The target was a metal-dependent protease from Aeropyrum, or possibly one domain of it.

Target sequence: MLGWCTLAARGAVVDLVAEARRCGGVFAAIVTALRRARVGDRIRFVYEGGQEGEVRLTLERLSELGMVEIVSLGGGEAVVTKRG

Starting minibinder: DEKLKKQLIDLIADVAIRQALLSLAQEEGASEEEIKELEKKLDEALKEMDEFVKKNPSEKLIRISKDFKKIYEDFKKGIKPGFQYKDLQKLQNQ

Predicted complex (target, then binder):
Amino acid sequence: MLGWCTLAARGAVVDLVAEARRCGGVFAAIVTALRRARVGDRIRFVYEGGQEGEVRLTLERLSELGMVEIVSLGGGEAVVTKRG
Amino acid sequence: DEKLKKQLIDLIADVAIRQALLSLAQEEGASEEEIKELEKKLDEALKEMDEFVKKNPSEKLIRISKDFKKIYEDFKKGIKPGFQYKDLQKLQNQ
């Protein structure tokens, strides 16, 4: 079954502290945001320190898969560009 | 051995990502063409994970793969909304 979350945010900022609670986790929130974005969109994820490991693993794998380019990551923020 | 475990966890995360993308596309009524491409990518990720374990058949890596497949089957049955980071943490703590 699918329907794990629906993000309203477009093209800019995803608050992972809030959206992870709605989506059942940081991983789900990130993947959903990327599904909704278009290639070339820049997305900024805002997270708290306890989430950094999850955010880093998820975005690094997405980058390795060619789905994002990581522009910056650290300090409670991650900026990516959607690539595929 | 810790390096190989990390590599396996990375491949497992890739499977989880591909499955989530497929599931979201299905929920949103994506075209048959998109669904087929996402299924192909998911199959490729699963094969890569399985081949990695075959090349590196330690008891630890085999157990991690087996535990992931149980979580993955629950996801496919709709028991869980999706693969989550806490599932990866369990595998990493093996």

All structures and binding effects described here were predicted by computation, and none was measured.

The first design carried A13E/L24H/F83V. The binder's Leu24 had rested against the target's Trp4, Val31, Thr32 and Arg35, while Ala13 only grazed the target's Arg61 and Phe83 its Phe27. With these edits in place, the target was predicted to be engaged far worse than by the starting design, which remained the incumbent. No reliable bound arrangement emerged. Losing the well-connected leucine was a plausible cause, though the edits could not be separated.

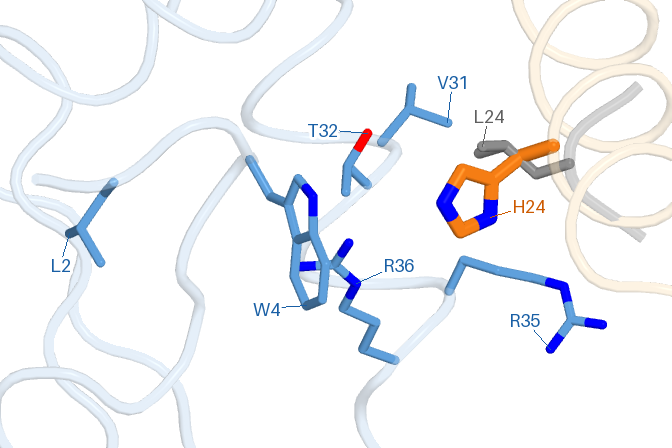
L24H near the target's Trp4, Val31, Thr32 and Arg35, with the old side chain gray, the new one orange and target residues blue. In every panel, a dashed line is a polar contact in that particular model; a bond that most other predictions lack is treated as absent in the text.

L24T/P81L/F83I changed the same leucine and two binder loop residues, Pro81 and Phe83, which brushed the target's Trp4 and Phe27 respectively. The computed verdict on binding was neutral, and the incumbent stayed. Thr24 touched only the target's Thr32 but formed a hydrogen bond with it, perhaps offsetting the lost packing. Leu81 made no lasting contact, and Ile83 still skimmed Phe27. Elsewhere, the binder's Leu88 reached the target's Phe27, and its Ile17 left the target's Leu65.

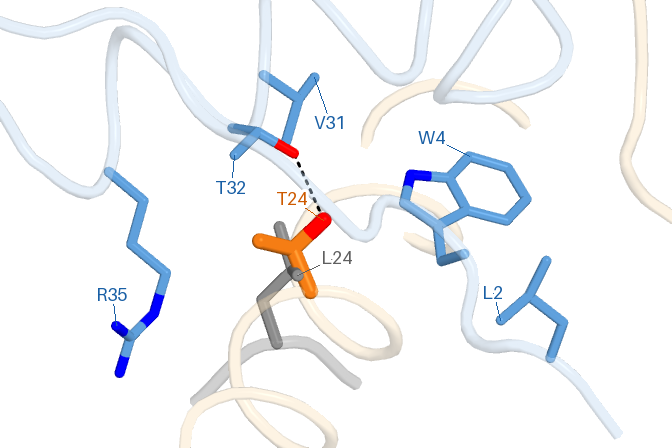
L24T beside the target's Trp4, Val31, Thr32 and Arg35.

L24M/E28N altered Leu24 together with Glu28, one turn along the binder's first helix, which formed salt bridges with the target's Arg35 and Arg36. As long as this pair was included, the binder was expected to underperform the incumbent badly. The complex could not be placed with confidence. Neutral asparagine cannot form salt bridges, and methionine is more flexible than leucine, so either edit might have contributed.

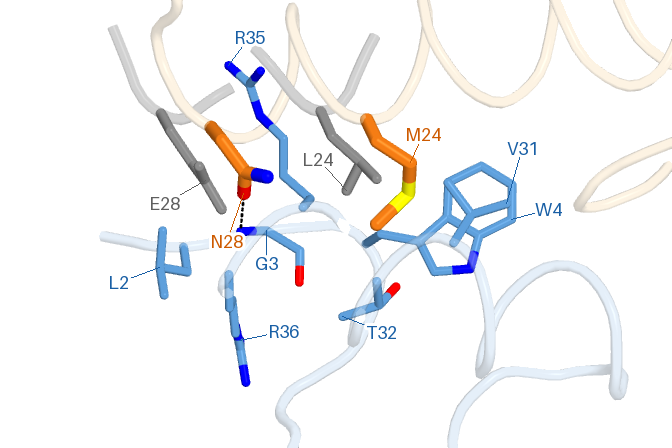
L24M/E28N with the target's Trp4, Val31, Thr32, Arg35 and Arg36.

L24M/A25V/P81V combined the methionine with edits at Ala25 and Pro81, which lightly touched the target's Arg35 and Trp4 respectively. Predicted affinity fell steeply, again without a trustworthy bound structure. Glu28 was intact this time, which cast suspicion on the shared L24M, although valine's poor fit to helices offered another explanation.

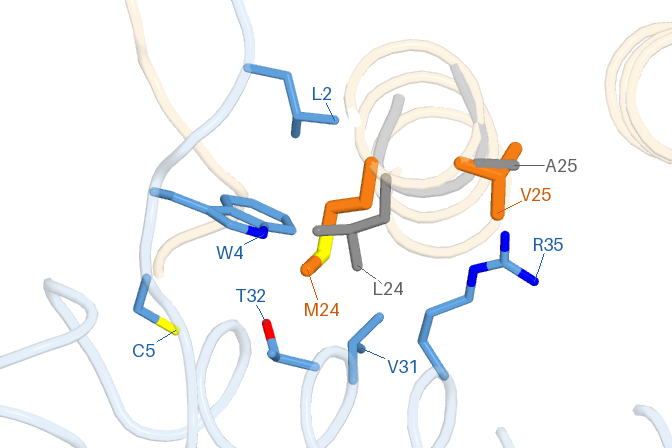
L24M/A25V, overlaid on the earlier design's pose, near the target's Trp4, Val31, Thr32 and Arg35.

E27V replaced a binder glutamate that leaned on Leu2, near the target's N-terminus. With the valine in place, the target was engaged about as well as by the incumbent in the prediction, and the edit was not kept. Val27 held the Leu2 contact, and the binder's Ser23 settled against the target's Trp4. The contact with Leu2 apparently needed no negative charge.

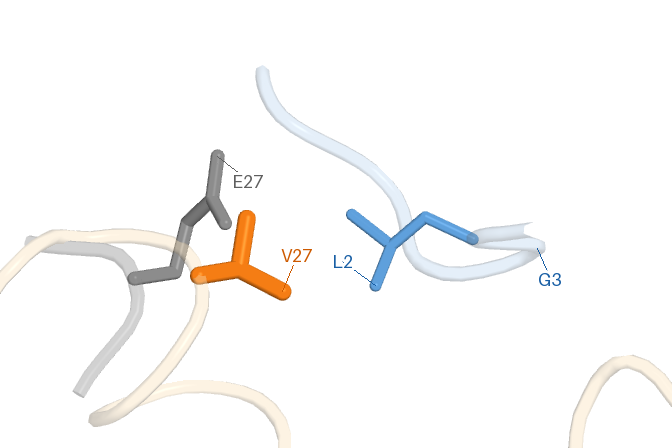
E27V next to the target's Leu2 and Gly3.

D14N/L24F/F83I revisited Leu24 and Phe83 and also changed the binder's Asp14, which had a salt bridge to the target's Arg61 and lay against its Leu65. The computed verdict was strongly unfavorable, with no dependable docking. F83I had already appeared in a neutral design, leaving the lost charge and the aromatic ring at position 24 as likelier suspects.

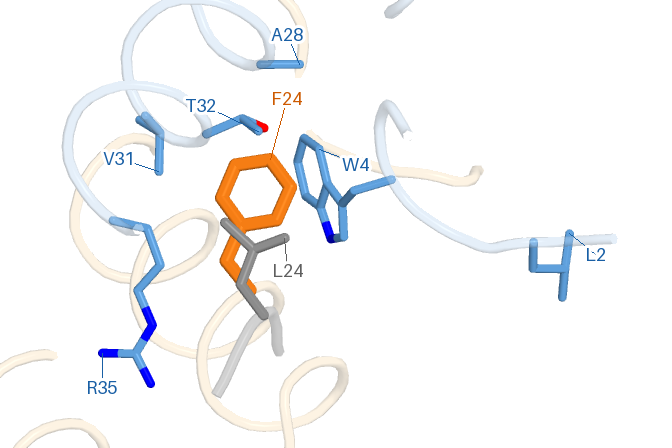
L24F among the target's Trp4, Ala28, Val31, Thr32 and Arg35.

A13F put a large aromatic side chain on the binder's first helix, where alanine had scarcely reached the target's Arg61. As long as it was included, the binder was predicted to outbind the incumbent, and this design took over. Phe13 nestled against the target's Phe27, Leu57, Thr58 and Arg61, while contact with Phe27 also passed from the binder's Ala16 to its Ala20. The ring probably filled a largely nonpolar space that a methyl group had left empty. As a lone edit, A13F could take the credit.

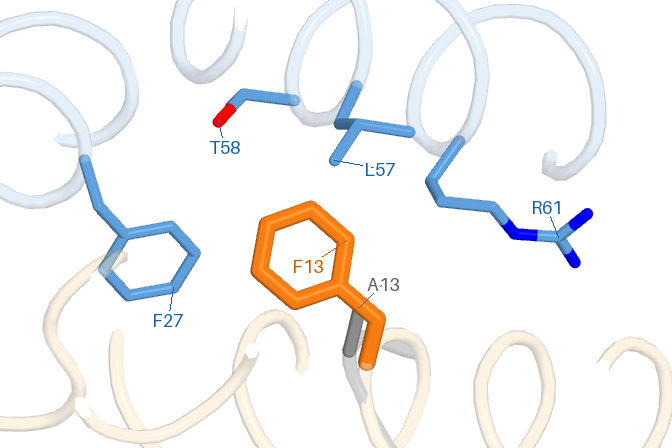
A13F with the target's Phe27, Leu57, Thr58 and Arg61.

A20N/E28Y changed the binder's Ala20, then lying against the target's Trp4 and Phe27, and Glu28, the partner of its Arg35 and Arg36. In the event of both edits, affinity was expected to decrease sharply, so neither was kept. No convincing complex was obtained. Removing the salt bridges may have hurt, as may placing an amide beside aromatic rings.

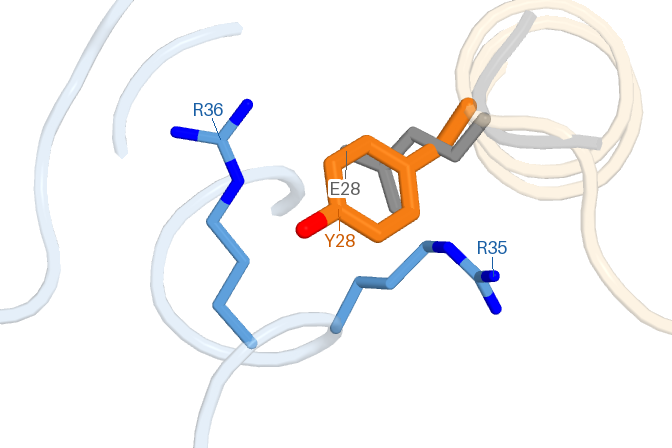
E28Y, overlaid on the earlier design's pose, near the target's Arg35 and Arg36.

A20L/G78L enlarged the same alanine and a binder loop glycine that just reached the target's Met1. With these leucines in place, modelled binding was worse than the incumbent's. Leu20 added the target's Ala28 and Val31 to its contacts, the binder's Ala16 regained the target's Phe27, and its Glu27 hydrogen-bonded to the target's Trp4. Leu78 had no stable partner. These gains did not explain the decline; perhaps the loop needed glycine's backbone freedom.

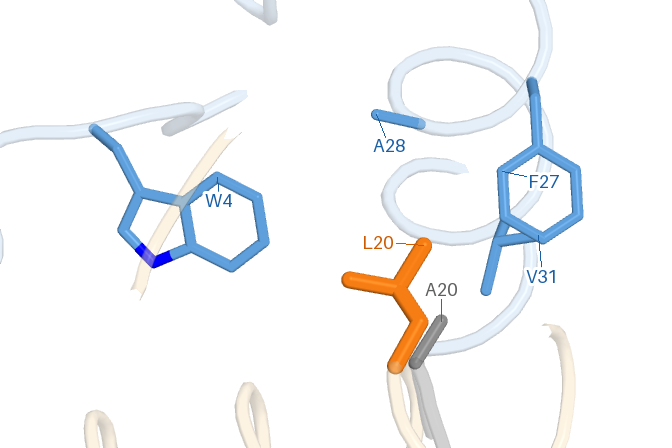
A20L facing the target's Trp4, Phe27, Ala28 and Val31.

I17V trimmed one carbon from the binder's Ile17, which sat among the target's Phe27, Arg61, Leu62 and Leu65. The predicted verdict was unfavorable, and the incumbent stood. Val17 kept Phe27 and Leu62 and reached Met67, but lost Arg61 and Leu65. The binder's Phe13 spread onto the target's Leu62 and Leu65, while its Asp14 lost the salt bridge to the target's Arg61 and its Lys6 drew near that like charge. In this setting, the shorter side chain seemed to unsettle the surrounding contacts.

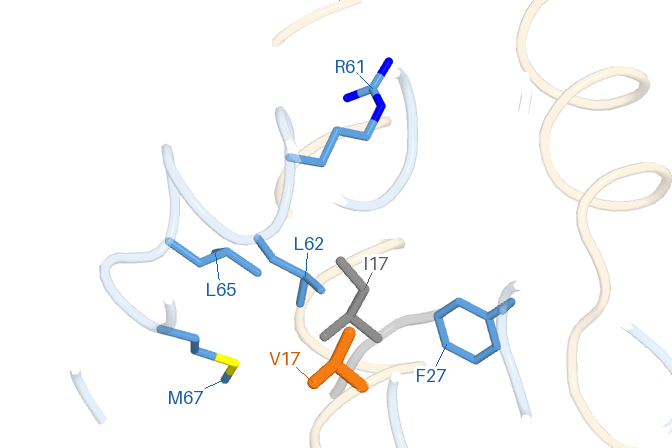
I17V among the target's Phe27, Arg61, Leu62, Leu65 and Met67.

I17M offered the same cluster of target residues a longer, unbranched side chain. With methionine included, the binder was expected to fall far short of the incumbent, and no credible bound structure was found. Since both residues are hydrophobic, the result suggested that this site cared about shape, preferring a compact, branched group.

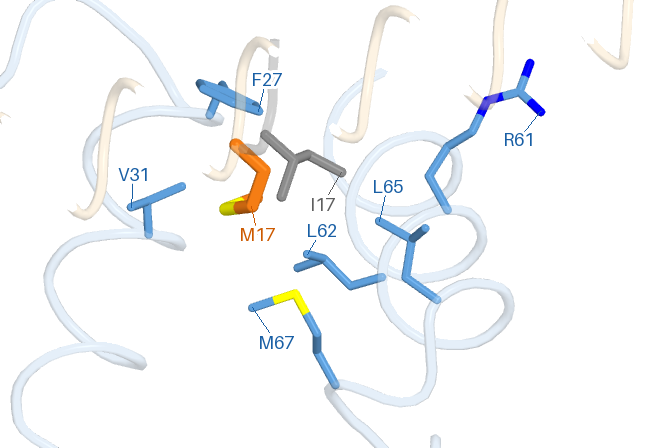
I17M with the target's Phe27, Val31, Arg61, Leu62, Leu65 and Met67.

E27K reversed the charge of the binder's Glu27, which by then only skirted the target's Leu2, Gly3 and Trp4. Predicted affinity decreased, and the edit was dropped. Lys27 did form a hydrogen bond to the backbone of Trp4, so the contacts left the loss unexplained. With valine tolerated earlier, the added positive charge near the target's arginines was one possibility.

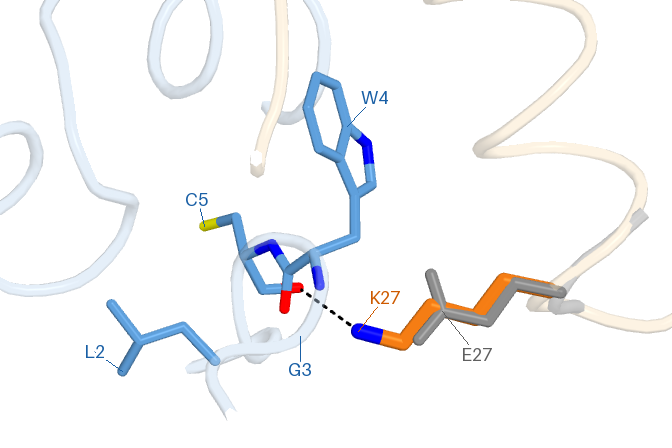
E27K beside the target's Leu2, Gly3, Trp4 and Cys5.

I17V/S23N/Y85M joined the valine edit to two others. The binder's Ser23 had no persistent contact, and Tyr85, on its fourth helix, lay against the target's Glu54 and Leu57. With all three in place, the target was predicted to be engaged better, and this became the incumbent. The binder shifted on the target. Met85 added the target's Phe27 and Thr58 to the tyrosine's contacts, Val17 touched the target's Phe27, Leu62 and Met67, and Asn23 stayed free.

The binder's Asp14 lost its salt bridge, while Lys6 gained one with the target's Glu64, and Asp10 came close to that same negative charge. Because I17V alone had scored worse, its companions presumably made the difference, most plausibly the flexible methionine reaching further across the nonpolar patch.

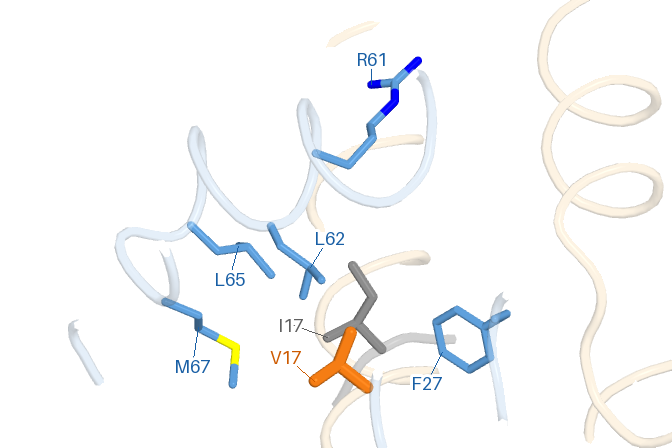
I17V with the target's Phe27, Arg61, Leu62, Leu65 and Met67.

D14N/A20H/K80L changed binder residues that touched the target's Leu65 (Asp14), Phe27 and Val31 (Ala20), and Trp4 (Lys80). The computed verdict was neutral, so the incumbent held. Asn14 stayed on Leu65. His20 kept alanine's contacts, added the target's Ala28, and hydrogen-bonded to that residue's backbone and to Thr32. Leu80 lost Trp4, and the binder's Val17 replaced its Leu24 against the target's Val31. Gains and losses may have cancelled.

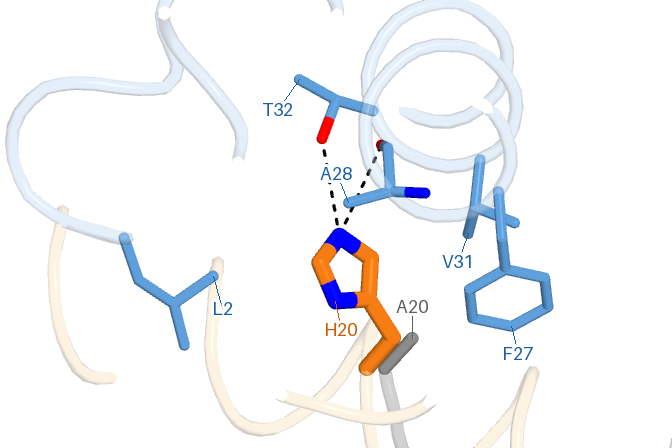
A20H near the target's Phe27, Ala28, Val31 and Thr32.

D14N/A20H/L38D repeated two of those edits with a change at Leu38, a residue on the binder's second helix with no regular target contact. As long as this trio was included, the binder was expected to outbind the incumbent, and all three were carried forward. Asn14 and His20 made the same contacts as in the previous design, the binder's Leu24 again left the target's Val31, and Asp38 touched nothing consistently. Keeping Lys80 may have let the histidine's contacts pay off, but an indirect effect of Asp38 could not be excluded.

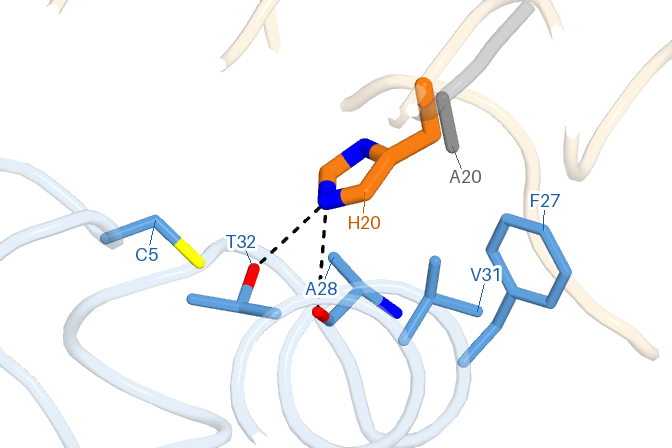
A20H with the target's Cys5, Phe27, Ala28, Val31 and Thr32.

V17K/L24N/M85L altered three binder contacts: Val17 on the target's Phe27 and Met67, Leu24 on its Thr32 and Arg35, and Met85 on its Phe27, Glu54, Leu57 and Thr58. Predicted affinity dropped heavily, and no reliable complex formed in the model. Burying lysine's charge in a hydrophobic site was an obvious hazard, though either other edit could have added to it.

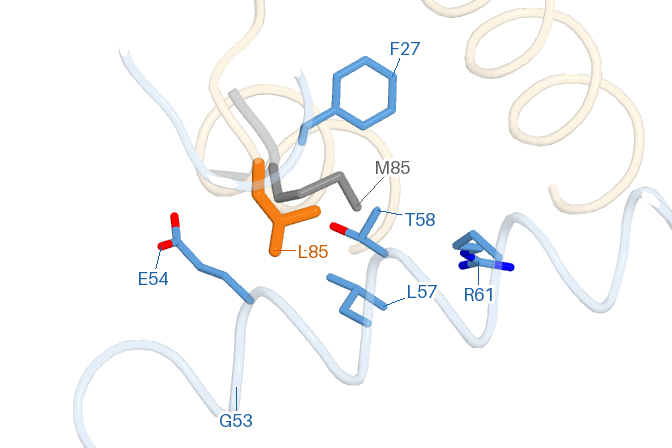
M85L by the target's Phe27, Glu54, Leu57, Thr58 and Arg61.

I9M/A25F/E28Y changed the binder's Ile9 and Ala25, marginal neighbors of the target's Arg61 and Arg35 respectively, along with the salt-bridging Glu28. With these edits in place, computed binding was far worse than the incumbent's. Met9 remained peripheral, Phe25 lay against the target's Arg35, and Tyr28 against its Arg36. Aromatic packing seemed a poor substitute for charge pairing here, consistent with the earlier designs that lacked Glu28.

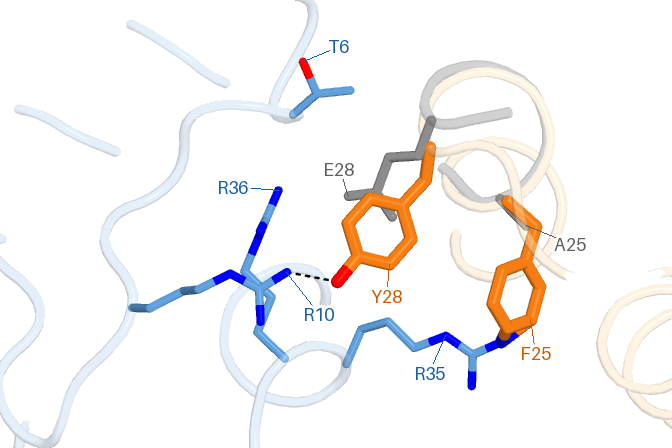
A25F/E28Y near the target's Arg35 and Arg36.

N14D/H20L restored the binder's aspartate beside the target's Leu65 and replaced the histidine that hydrogen-bonded to its Ala28 and Thr32. The predicted verdict was neutral, and the incumbent was retained. Asp14 still touched Leu65. Leu20 kept the packing on the target's Phe27, Ala28 and Val31 without either hydrogen bond. Filling this space therefore appeared to matter more than polar bonding, and leucine here was not necessarily what had hurt A20L/G78L.

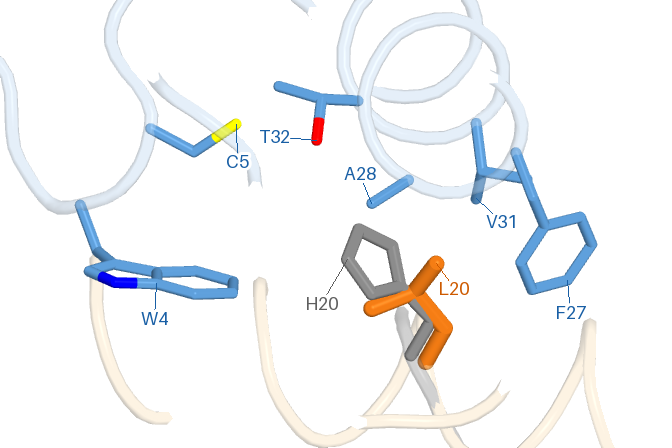
H20L facing the target's Phe27, Ala28, Val31 and Thr32.

D1S/D10K replaced two binder aspartates. Asp1 had no stable contact, whereas Asp10 formed a salt bridge with the target's Arg61 but also sat near its negatively charged Glu64. Predicted affinity increased, and the design became the incumbent. Ser1 stayed clear of the target, and Lys10 lay against its Leu65. The binder's Lys6 lost both its salt bridge to Glu64 and its unfavorable approach to Arg61. Relief of like-charge pairs and packing by lysine's hydrocarbon stem may have outweighed the lost bridges, although D10K was not tested alone.

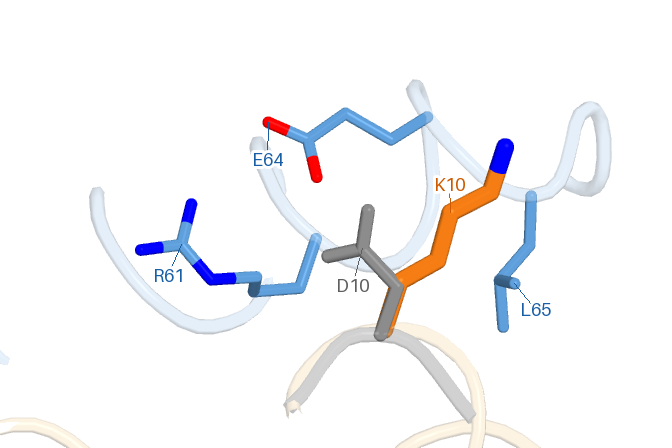
D10K beside the target's Arg61, Glu64 and Leu65.

That design was the best overall. It carried D1S/D10K/A13F/D14N/I17V/A20H/S23N/L38D/Y85M, had a confidently modelled interface, and was predicted to bind far better than the starting design.

Final sequence: SEKLKKQLIKLIFNVAVRQHLLNLAQEEGASEEEIKEDEKKLDEALKEMDEFVKKNPSEKLIRISKDFKKIYEDFKKGIKPGFQMKDLQKLQNQ

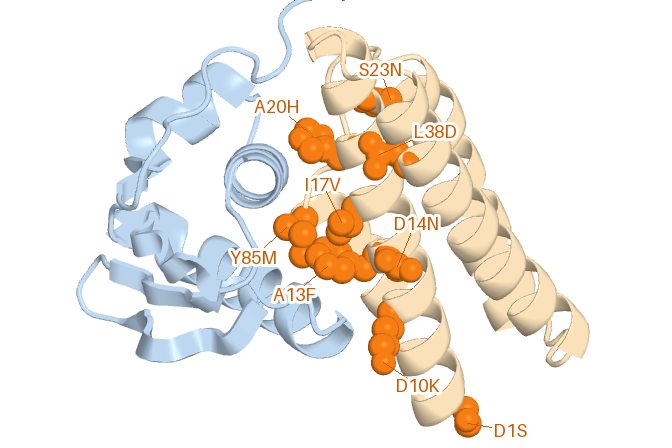
The final complex, with the target pale blue, the binder pale orange and side chains that differ from the start as orange spheres.

The predictions favored thorough nonpolar coverage of the target's Phe27 and the nearby helix bearing Leu57, Leu62 and Leu65. On the binder, that meant a large aromatic residue at position 13, the best-isolated gain, and a compact, branched hydrophobe at 17, where valine served only alongside other edits. Methionine at 85 suited the same patch. Position 20 accepted histidine or leucine against the target's Ala28 and Val31.

Around this core, the predictions favored leucine at binder position 24, with threonine tolerated, and glutamate at 28 facing the target's Arg35 and Arg36. Lys80 on the target's Trp4 seemed worth keeping. Salt bridges from binder positions 10 and 14 to the target's Arg61 were dispensable, and lysine and asparagine there rested on Leu65 instead.

The binder edits to avoid on their own evidence were methionine at 17 and lysine at 27. Lysine at 17, loss of the acid at 28, and histidine, methionine, phenylalanine or asparagine at 24 also went with much weaker predicted binding, though always in combination with other edits.